The target was the zinc finger DksA/TraR C4-type domain-containing protein from Microbacteriaceae.

Target sequence: MTGIAERATTTTSLTARQLTALRVHLVSDRERTDGVITQLIGEMDAFVSARRDTSTDDEHDPEGPTLAFERSQSEAMLSQARQHLRDIDGALLRMDEGRYGRCTSCTGEIALGRLQARPQSPLCISCAGRLR

Starting minibinder sequence: SKEEVQFAIDEVQDFFNYLNFMSEEVDKERIKLYAALLEEIMKDFSGEDKKIVRDFFEEQKEKYIKKMNQ

Modelled complex:
Amino acid sequence: MTGIAERATTTTSLTARQLTALRVHLVSDRERTDGVITQLIGEMDAFVSARRDTSTDDEHDPEGPTLAFERSQSEAMLSQARQHLRDIDGALLRMDEGRYGRCTSCTGEIALGRLQARPQSPLCISCAGRLR
Amino acid sequence: SKEEVQFAIDEVQDFFNYLNFMSEEVDKERIKLYAALLEEIMKDFSGEDKKIVRDFFEEQKEKYIKKMNQ
């Protein structure tokens, strides 16, 4: 039923054209985020294999500081990418439910410029500052 | 205030962290849109505070461009 998309255009000050453009950005960003996650998982698998190759003793600290640092950075980047994916999926869901463009904290409108730069953002700039 | 400047710094950092993850090439259009948003965030900042944030923005932008050109 196509009513979900039509309802998405009726609950905010965003026009149907604006919503369509923002959805295109979100879908593109989702695709890129999936690719980044896949790449990071592959890199982390390579780090794990390199660690095993350089160690003859499983119970000691076999990692040099460089390998430990690189793995920690990849884990942080992966966590961040997964959060971006959750934010993107949340934004797409809000579009489908007709709630997109409203701050999830204060229900005020999120400025168009903020959405154009960061379409996945669930918060207006005021709430984002307050919650940090 | 120091809190407002720190928020703007954190916003710039978050933006470029996201852009570094997402970009296959330098995304000049999103940088332009974000620069306009940042000026709105800072509209009531002192000239000194604006300079601090703008300098940080330019530093992060240079790092991003350099990384994309590797």

All structures, and all judgments of whether a mutation raised, lowered or preserved binding, came from computation rather than measurement.

## Step 1: F7Q and F21H

Together, F7Q and F21H in the binder's first helix were predicted to weaken binding. F7 had rested against target I125, A128 and G129, and F21 against target V36, M77 and Q80. With both made polar, the binder could not be placed reliably. Lost hydrophobic packing was a likely cause, though the two effects could not be separated. The starting design remained the parent sequence.

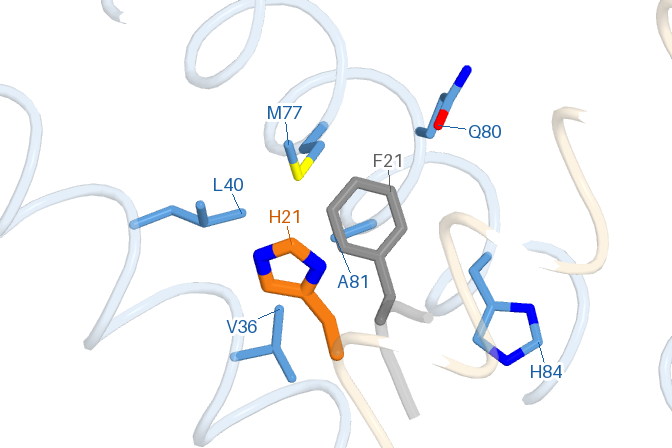
F21H, with the old side chain in gray, the new one in orange, and target V36, L40, M77, Q80, A81 and H84 in blue. Dashes in these pictures mark polar contacts in a single prediction; the description keeps to bonds found in a majority of the models.

## Step 2: R30Q

Predicted affinity fell with R30Q, in the binder's second helix. R30 had formed a salt bridge with target D29 while lying near the like charge of target R32. Glutamine removed both the attraction and the possible repulsion, and no dependable binding mode emerged, suggesting that the attraction mattered more. R30 was kept.

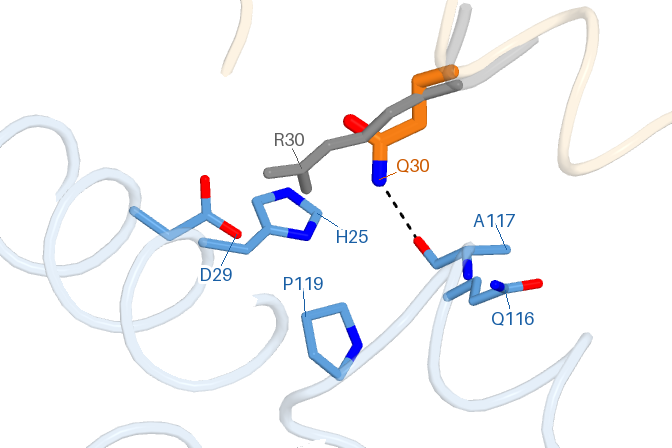
R30Q shown with target H25, D29, Q116, A117 and P119.

## Step 3: E11L

The first-helix mutation E11L was predicted to impair binding. Binder E11 had made salt bridges with target R114, R118 and R132, whereas the leucine variant had no well-defined position on the target. This arginine cluster probably needed a countercharge, which a hydrocarbon side chain could not supply. The mutation was dropped.

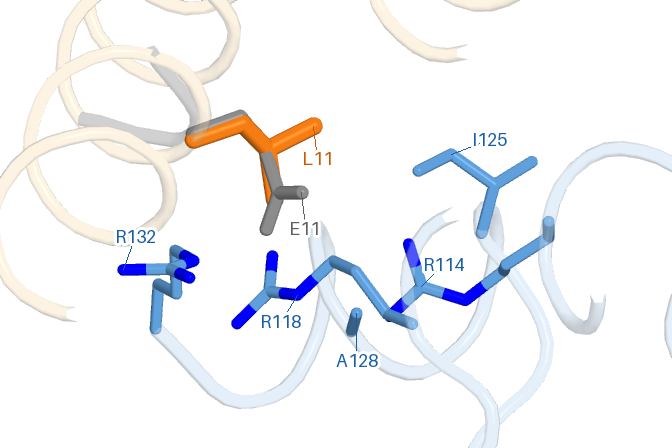
E11L, with the variant laid onto the earlier design's pose, among target R114, R118, I125, A128 and R132.

## Step 4: L33A

L33A, in the second helix, was predicted to be harmless. Leucine had touched target Q116 and A117, and the shorter alanine reached only Q116. Elsewhere, binder E11 gained packing against target I125, and binder F15 against target A117. The bulk of leucine seemed dispensable, but with no predicted gain, the parent sequence stayed as it was.

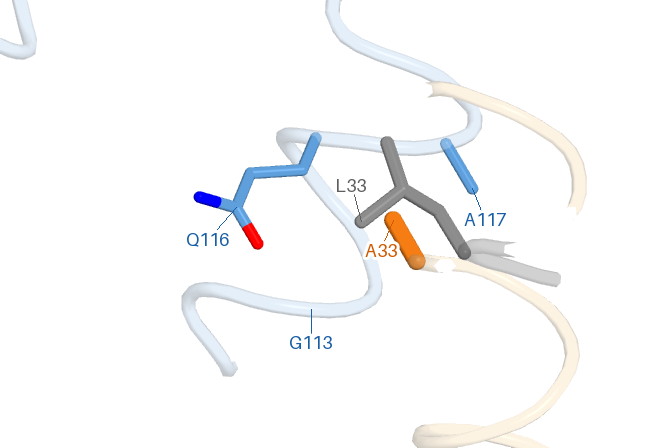
L33A beside target G113, Q116 and A117.

## Step 5: F21N and L33T

Predicted binding was weaker with F21N in the first helix and L33T in the second. F21 had covered target V36, M77 and Q80, and L33 had met target Q116 and A117. The variant's placement was too uncertain to read new contacts. Since position 33 had tolerated alanine, the polar residue at 21 was the likelier cause, although neither mutation was tested alone. Both were discarded.

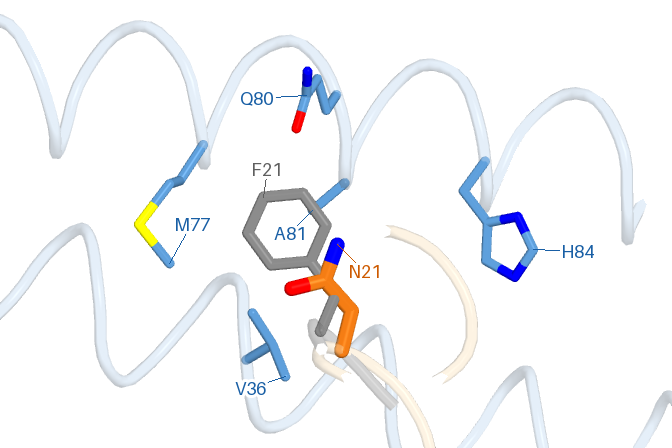
F21N with target V36, M77, Q80, A81 and H84.

## Step 6: M22V

M22V, at the end of the first helix, was predicted to strengthen binding greatly. Methionine had lain across target D29, R32 and T33, while valine touched only D29. The new contacts appeared nearby: binder Y18 reached target I88, and binder E24 packed against target R32 and formed a salt bridge with it. The compact valine may have let its neighbors settle closer to the target. This variant became the parent sequence.

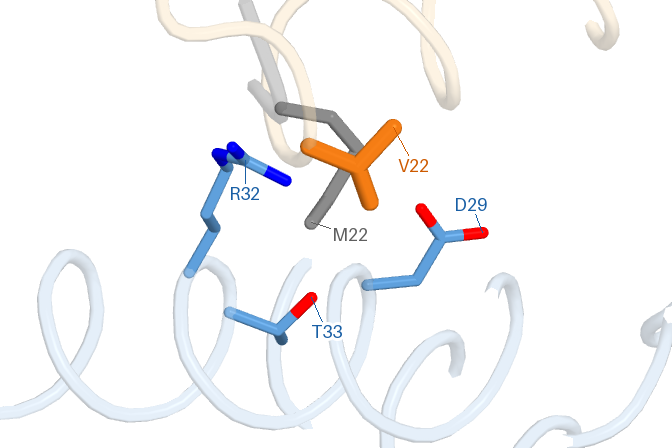
M22V next to target D29, R32 and T33.

## Step 7: F15I

With F15I in the first helix, predicted affinity fell. Phenylalanine had only grazed target A117 and R118, and isoleucine packed against R118. Binder D10, L33 and L37 gained packing with target R132, A117 and R118, respectively, while binder R30 lost its contact with A117. These shifts did not readily explain the decline. The mutation was not carried forward.

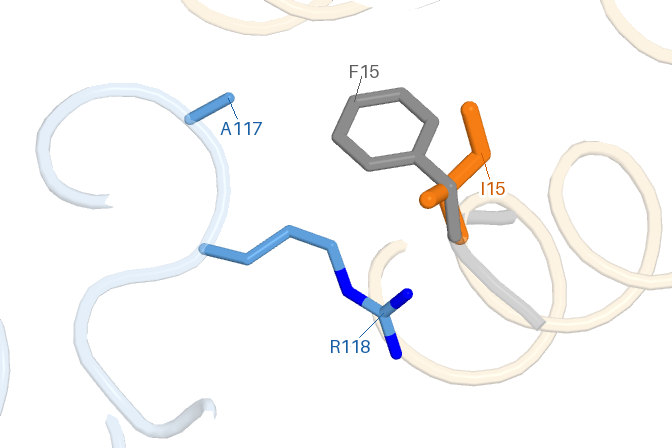
F15I alongside target A117 and R118.

## Step 8: R30I

R30I, in the second helix, was predicted to be very harmful. In the parent sequence, R30 paired with target D29 and leaned on target A117. Isoleucine offered a nonpolar surface but neither the reach nor the charge for that salt bridge, a plausible reason why no reliable complex was modelled. Arginine stayed.

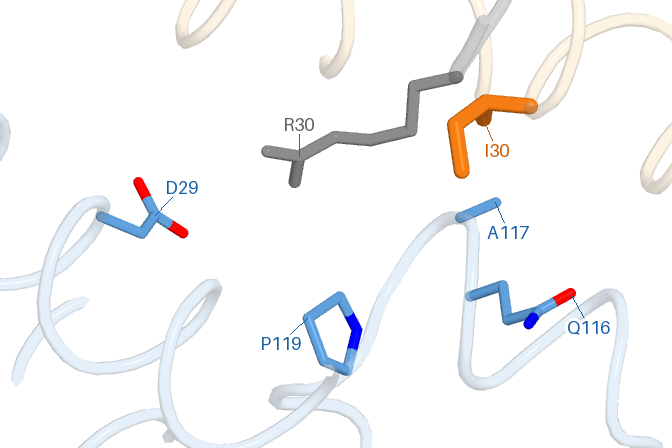
R30I among target D29, Q116, A117 and P119.

## Step 9: R30G

Predicted binding was much weaker with R30G. Glycine removed the entire side chain that had engaged target D29 and A117, and the binder's position became uncertain. Glycine can also loosen a helix, but the lost charge was the feature shared with the glutamine and isoleucine variants. The parent sequence was retained.

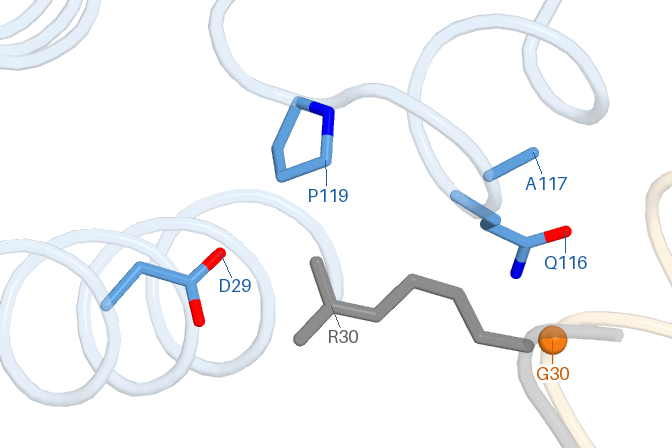
R30G with target D29, Q116, A117 and P119.

## Step 10: F15H

F15H left predicted binding about the same. Like phenylalanine, histidine only brushed target A117 and R118 from the first helix, and binder L33 gained contact with A117. Exchanging one lightly engaged flat ring for another apparently mattered less than introducing the branched isoleucine. Histidine was not adopted.

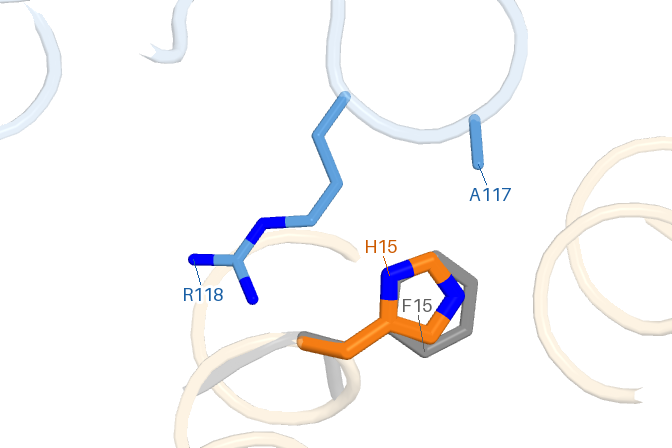
F15H near target A117 and R118.

## Step 11: E24I

Predicted affinity held steady with E24I, in the loop between the binder's first and second helices. Glutamate had packed against target R32 and formed a salt bridge with it, while isoleucine scarcely reached that residue. This ion pair therefore seemed to contribute little, unlike those of binder E11 and R30. The parent sequence kept E24.

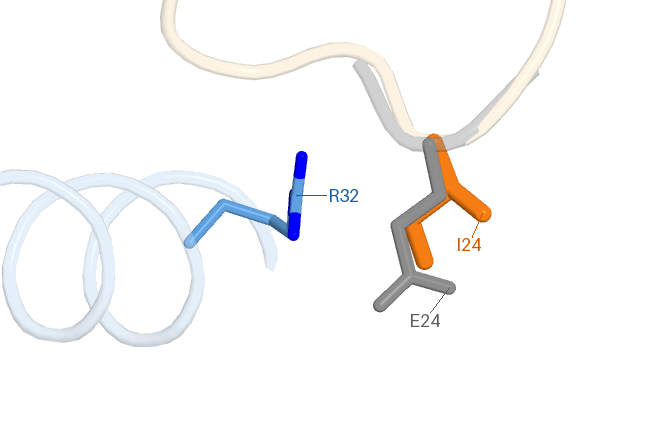
E24I beside target R32.

## Step 12: R30V

R30V was predicted to impair binding severely. Where arginine had contacted target D29 and A117, valine gave no trustworthy arrangement of the two proteins. Polar, hydrophobic and minimal replacements had now all lowered predicted affinity, which pointed to a need for a long, positive side chain facing D29. Valine was set aside.

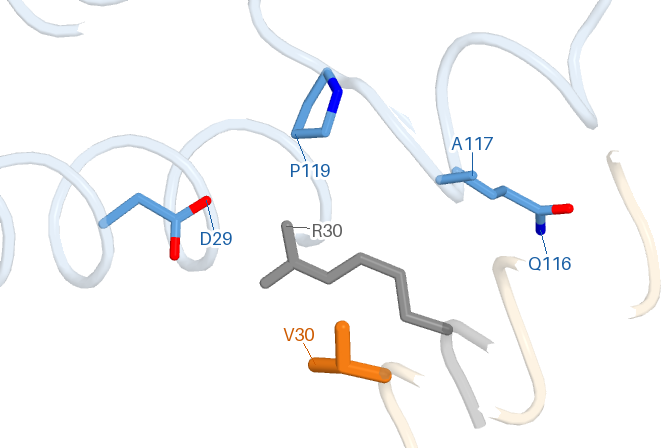
R30V shown against target D29, Q116, A117 and P119.

## Step 13: D10Y and Y18H

Predicted affinity fell sharply when D10Y and Y18H were combined in the first helix. D10 had formed a salt bridge with target R132, and tyrosine there found no lasting partner. Y18 had hydrogen-bonded to target D29 and nestled among D29, H84, I88 and Q120. Histidine hydrogen-bonded to H84 and Q120 instead, and packed only against H84.

Binder D14 gained packing and a salt bridge with target R118, while binder F21 lost touch with target M77. The smaller ring probably filled the site at position 18 less well, but D10Y could also have contributed. Neither was kept.

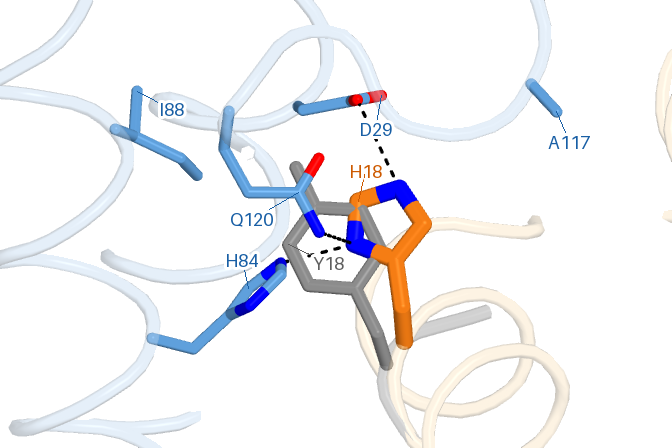
Y18H among target D29, H84, I88, A117 and Q120.

## Step 14: F15N and F21I

The first-helix pair F15N and F21I was predicted to improve binding. N15 made a hydrogen bond to target R118, which phenylalanine had only skimmed. I21 kept the packing of F21 against target V36, A81 and H84, gave up M77 and Q80, and added T33 and a backbone hydrogen bond to target R32. Binder L33 and L37 gained contact with target A117 and R118, respectively, and binder E24 lost its salt bridge with R32.

A polar partner for R118, a better-fitting hydrophobic group at position 21, or both could have accounted for the gain. Both mutations joined M22V in the parent sequence.

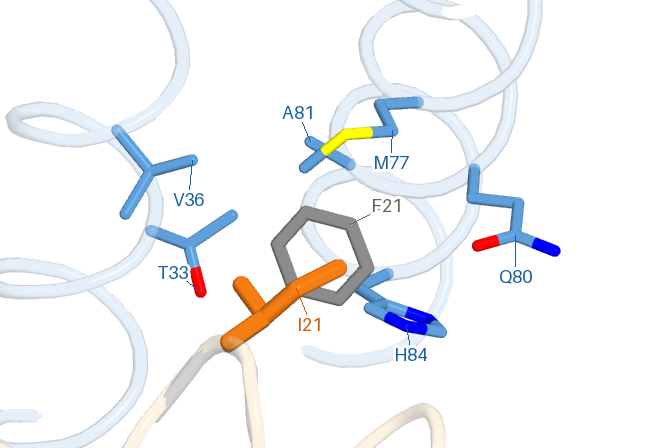
F21I with target T33, V36, M77, Q80, A81 and H84.

## Step 15: V22R

V22R, at the end of the first helix, was predicted to weaken binding greatly. Valine had simply rested on target D29. Arginine formed a salt bridge with D29 but also pressed against the positively charged target R32. Binder D14 and E24 gained salt bridges with target R118 and R32, and binder L37 reached target I125, yet binder Y18 lost target I88 and binder I21 lost target H84.

As with methionine, a long side chain here seemed to disturb neighboring packing, perhaps compounded by charge repulsion. Valine was retained.

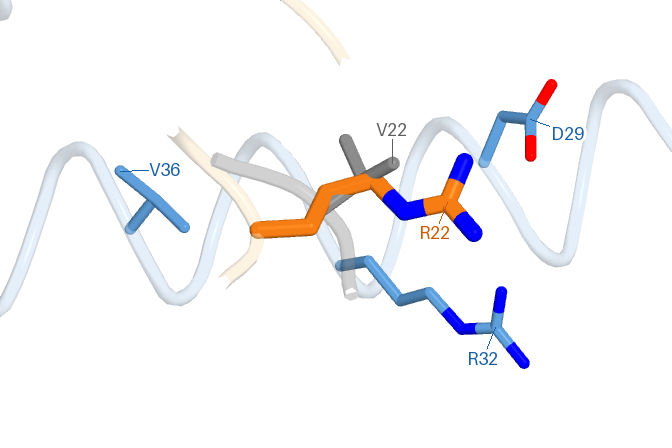
V22R, with the old binder laid onto the new pose, near target D29, R32 and V36.

## Step 16: E11W and I41F

Predicted binding was far weaker with E11W in the first helix and I41F in the second. Tryptophan replaced the salt bridges to target R114 and R118 with glancing contact, while F41 sat against target I125 as isoleucine had. Binder L37 traded target R118 for G113, and binder I21 lost its backbone hydrogen bond to target R32. Loss of the negative charge was consistent with the E11L result, though a cost from I41F could not be excluded. The pair was dropped.

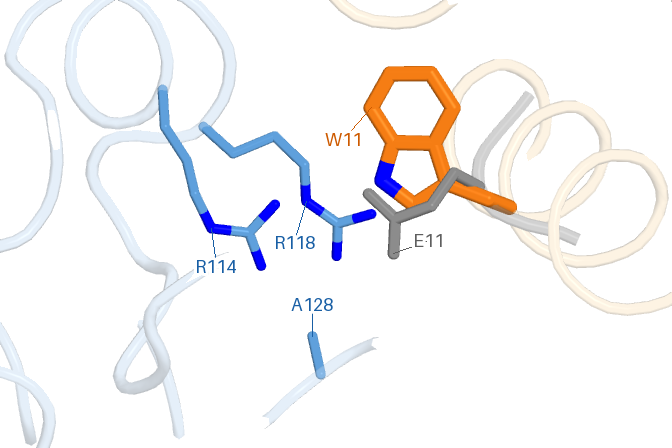
E11W next to target R114, R118 and A128.

## Step 17: S23D and Y34I

S23D in the loop and Y34I in the second helix were together predicted to be harmful. S23 had made a backbone hydrogen bond to target R32, and Y34 had lain against target A117. Their replacements hardly met those partners. Binder I21 also lost its backbone hydrogen bond to R32. Packing on target R118 passed from binder L37 to N15, and ion pairing with target R132 passed from binder D10 to E11 and D14.

A looser hold on R32 or thinner coverage of A117 might have explained the decline. The parent sequence was unchanged.

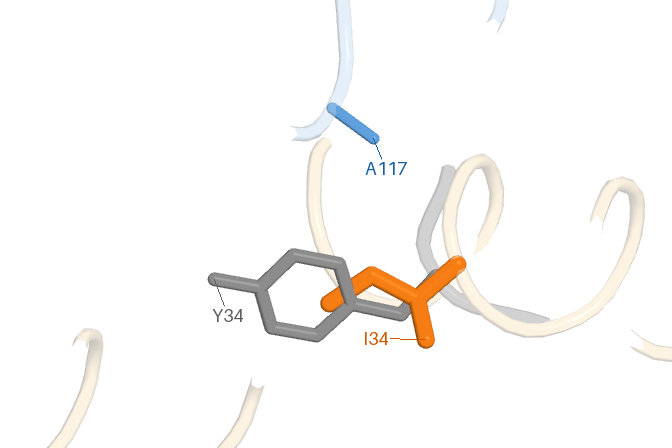
Y34I beside target A117.

## Final design

The best design of the series was the parent sequence from step 14, carrying F15N, F21I and M22V. Its predicted binding was far stronger than that of the starting design, and its interface was modelled with confidence.

Final sequence: SKEEVQFAIDEVQDNFNYLNIVSEEVDKERIKLYAALLEEIMKDFSGEDKKIVRDFFEEQKEKYIKKMNQ

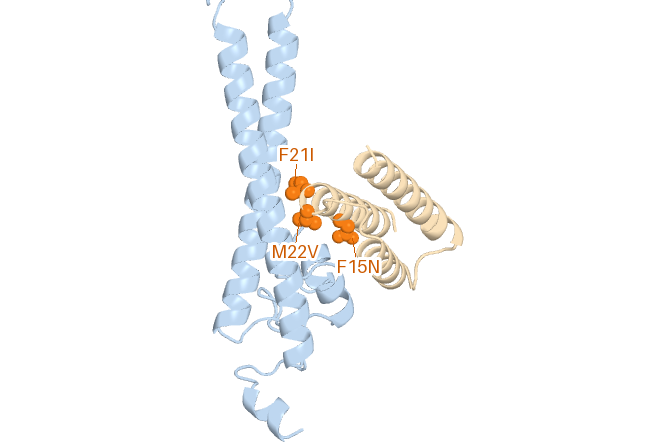
The whole final complex, with the target in pale blue, the binder in pale orange and the side chains that differ from the start as orange spheres.

The predictions favored complementary charges at two binder positions: an acidic E11 facing target R114 and R118, and a long, basic R30 reaching target D29. At the end of the first helix, they favored a compact valine at position 22. Evidence from paired mutations also supported tyrosine at 18 for target D29, H84, I88 and Q120, a hydrophobic isoleucine at 21 for target T33, V36, A81 and H84, a small hydrogen-bonding residue at 15 for target R118, and phenylalanine at 7 over target I125, A128 and G129.

Binder D10, S23, Y34, L37 and I41 made further contacts whose individual worth was not isolated, while positions 24 and 33 each tolerated a substitution. The changes to avoid, according to the predictions, were removing the charge at 11 or 30, placing a long side chain at 22 or isoleucine at 15, and, less certainly, making 7 or 21 polar or shrinking the tyrosines at 18 and 34.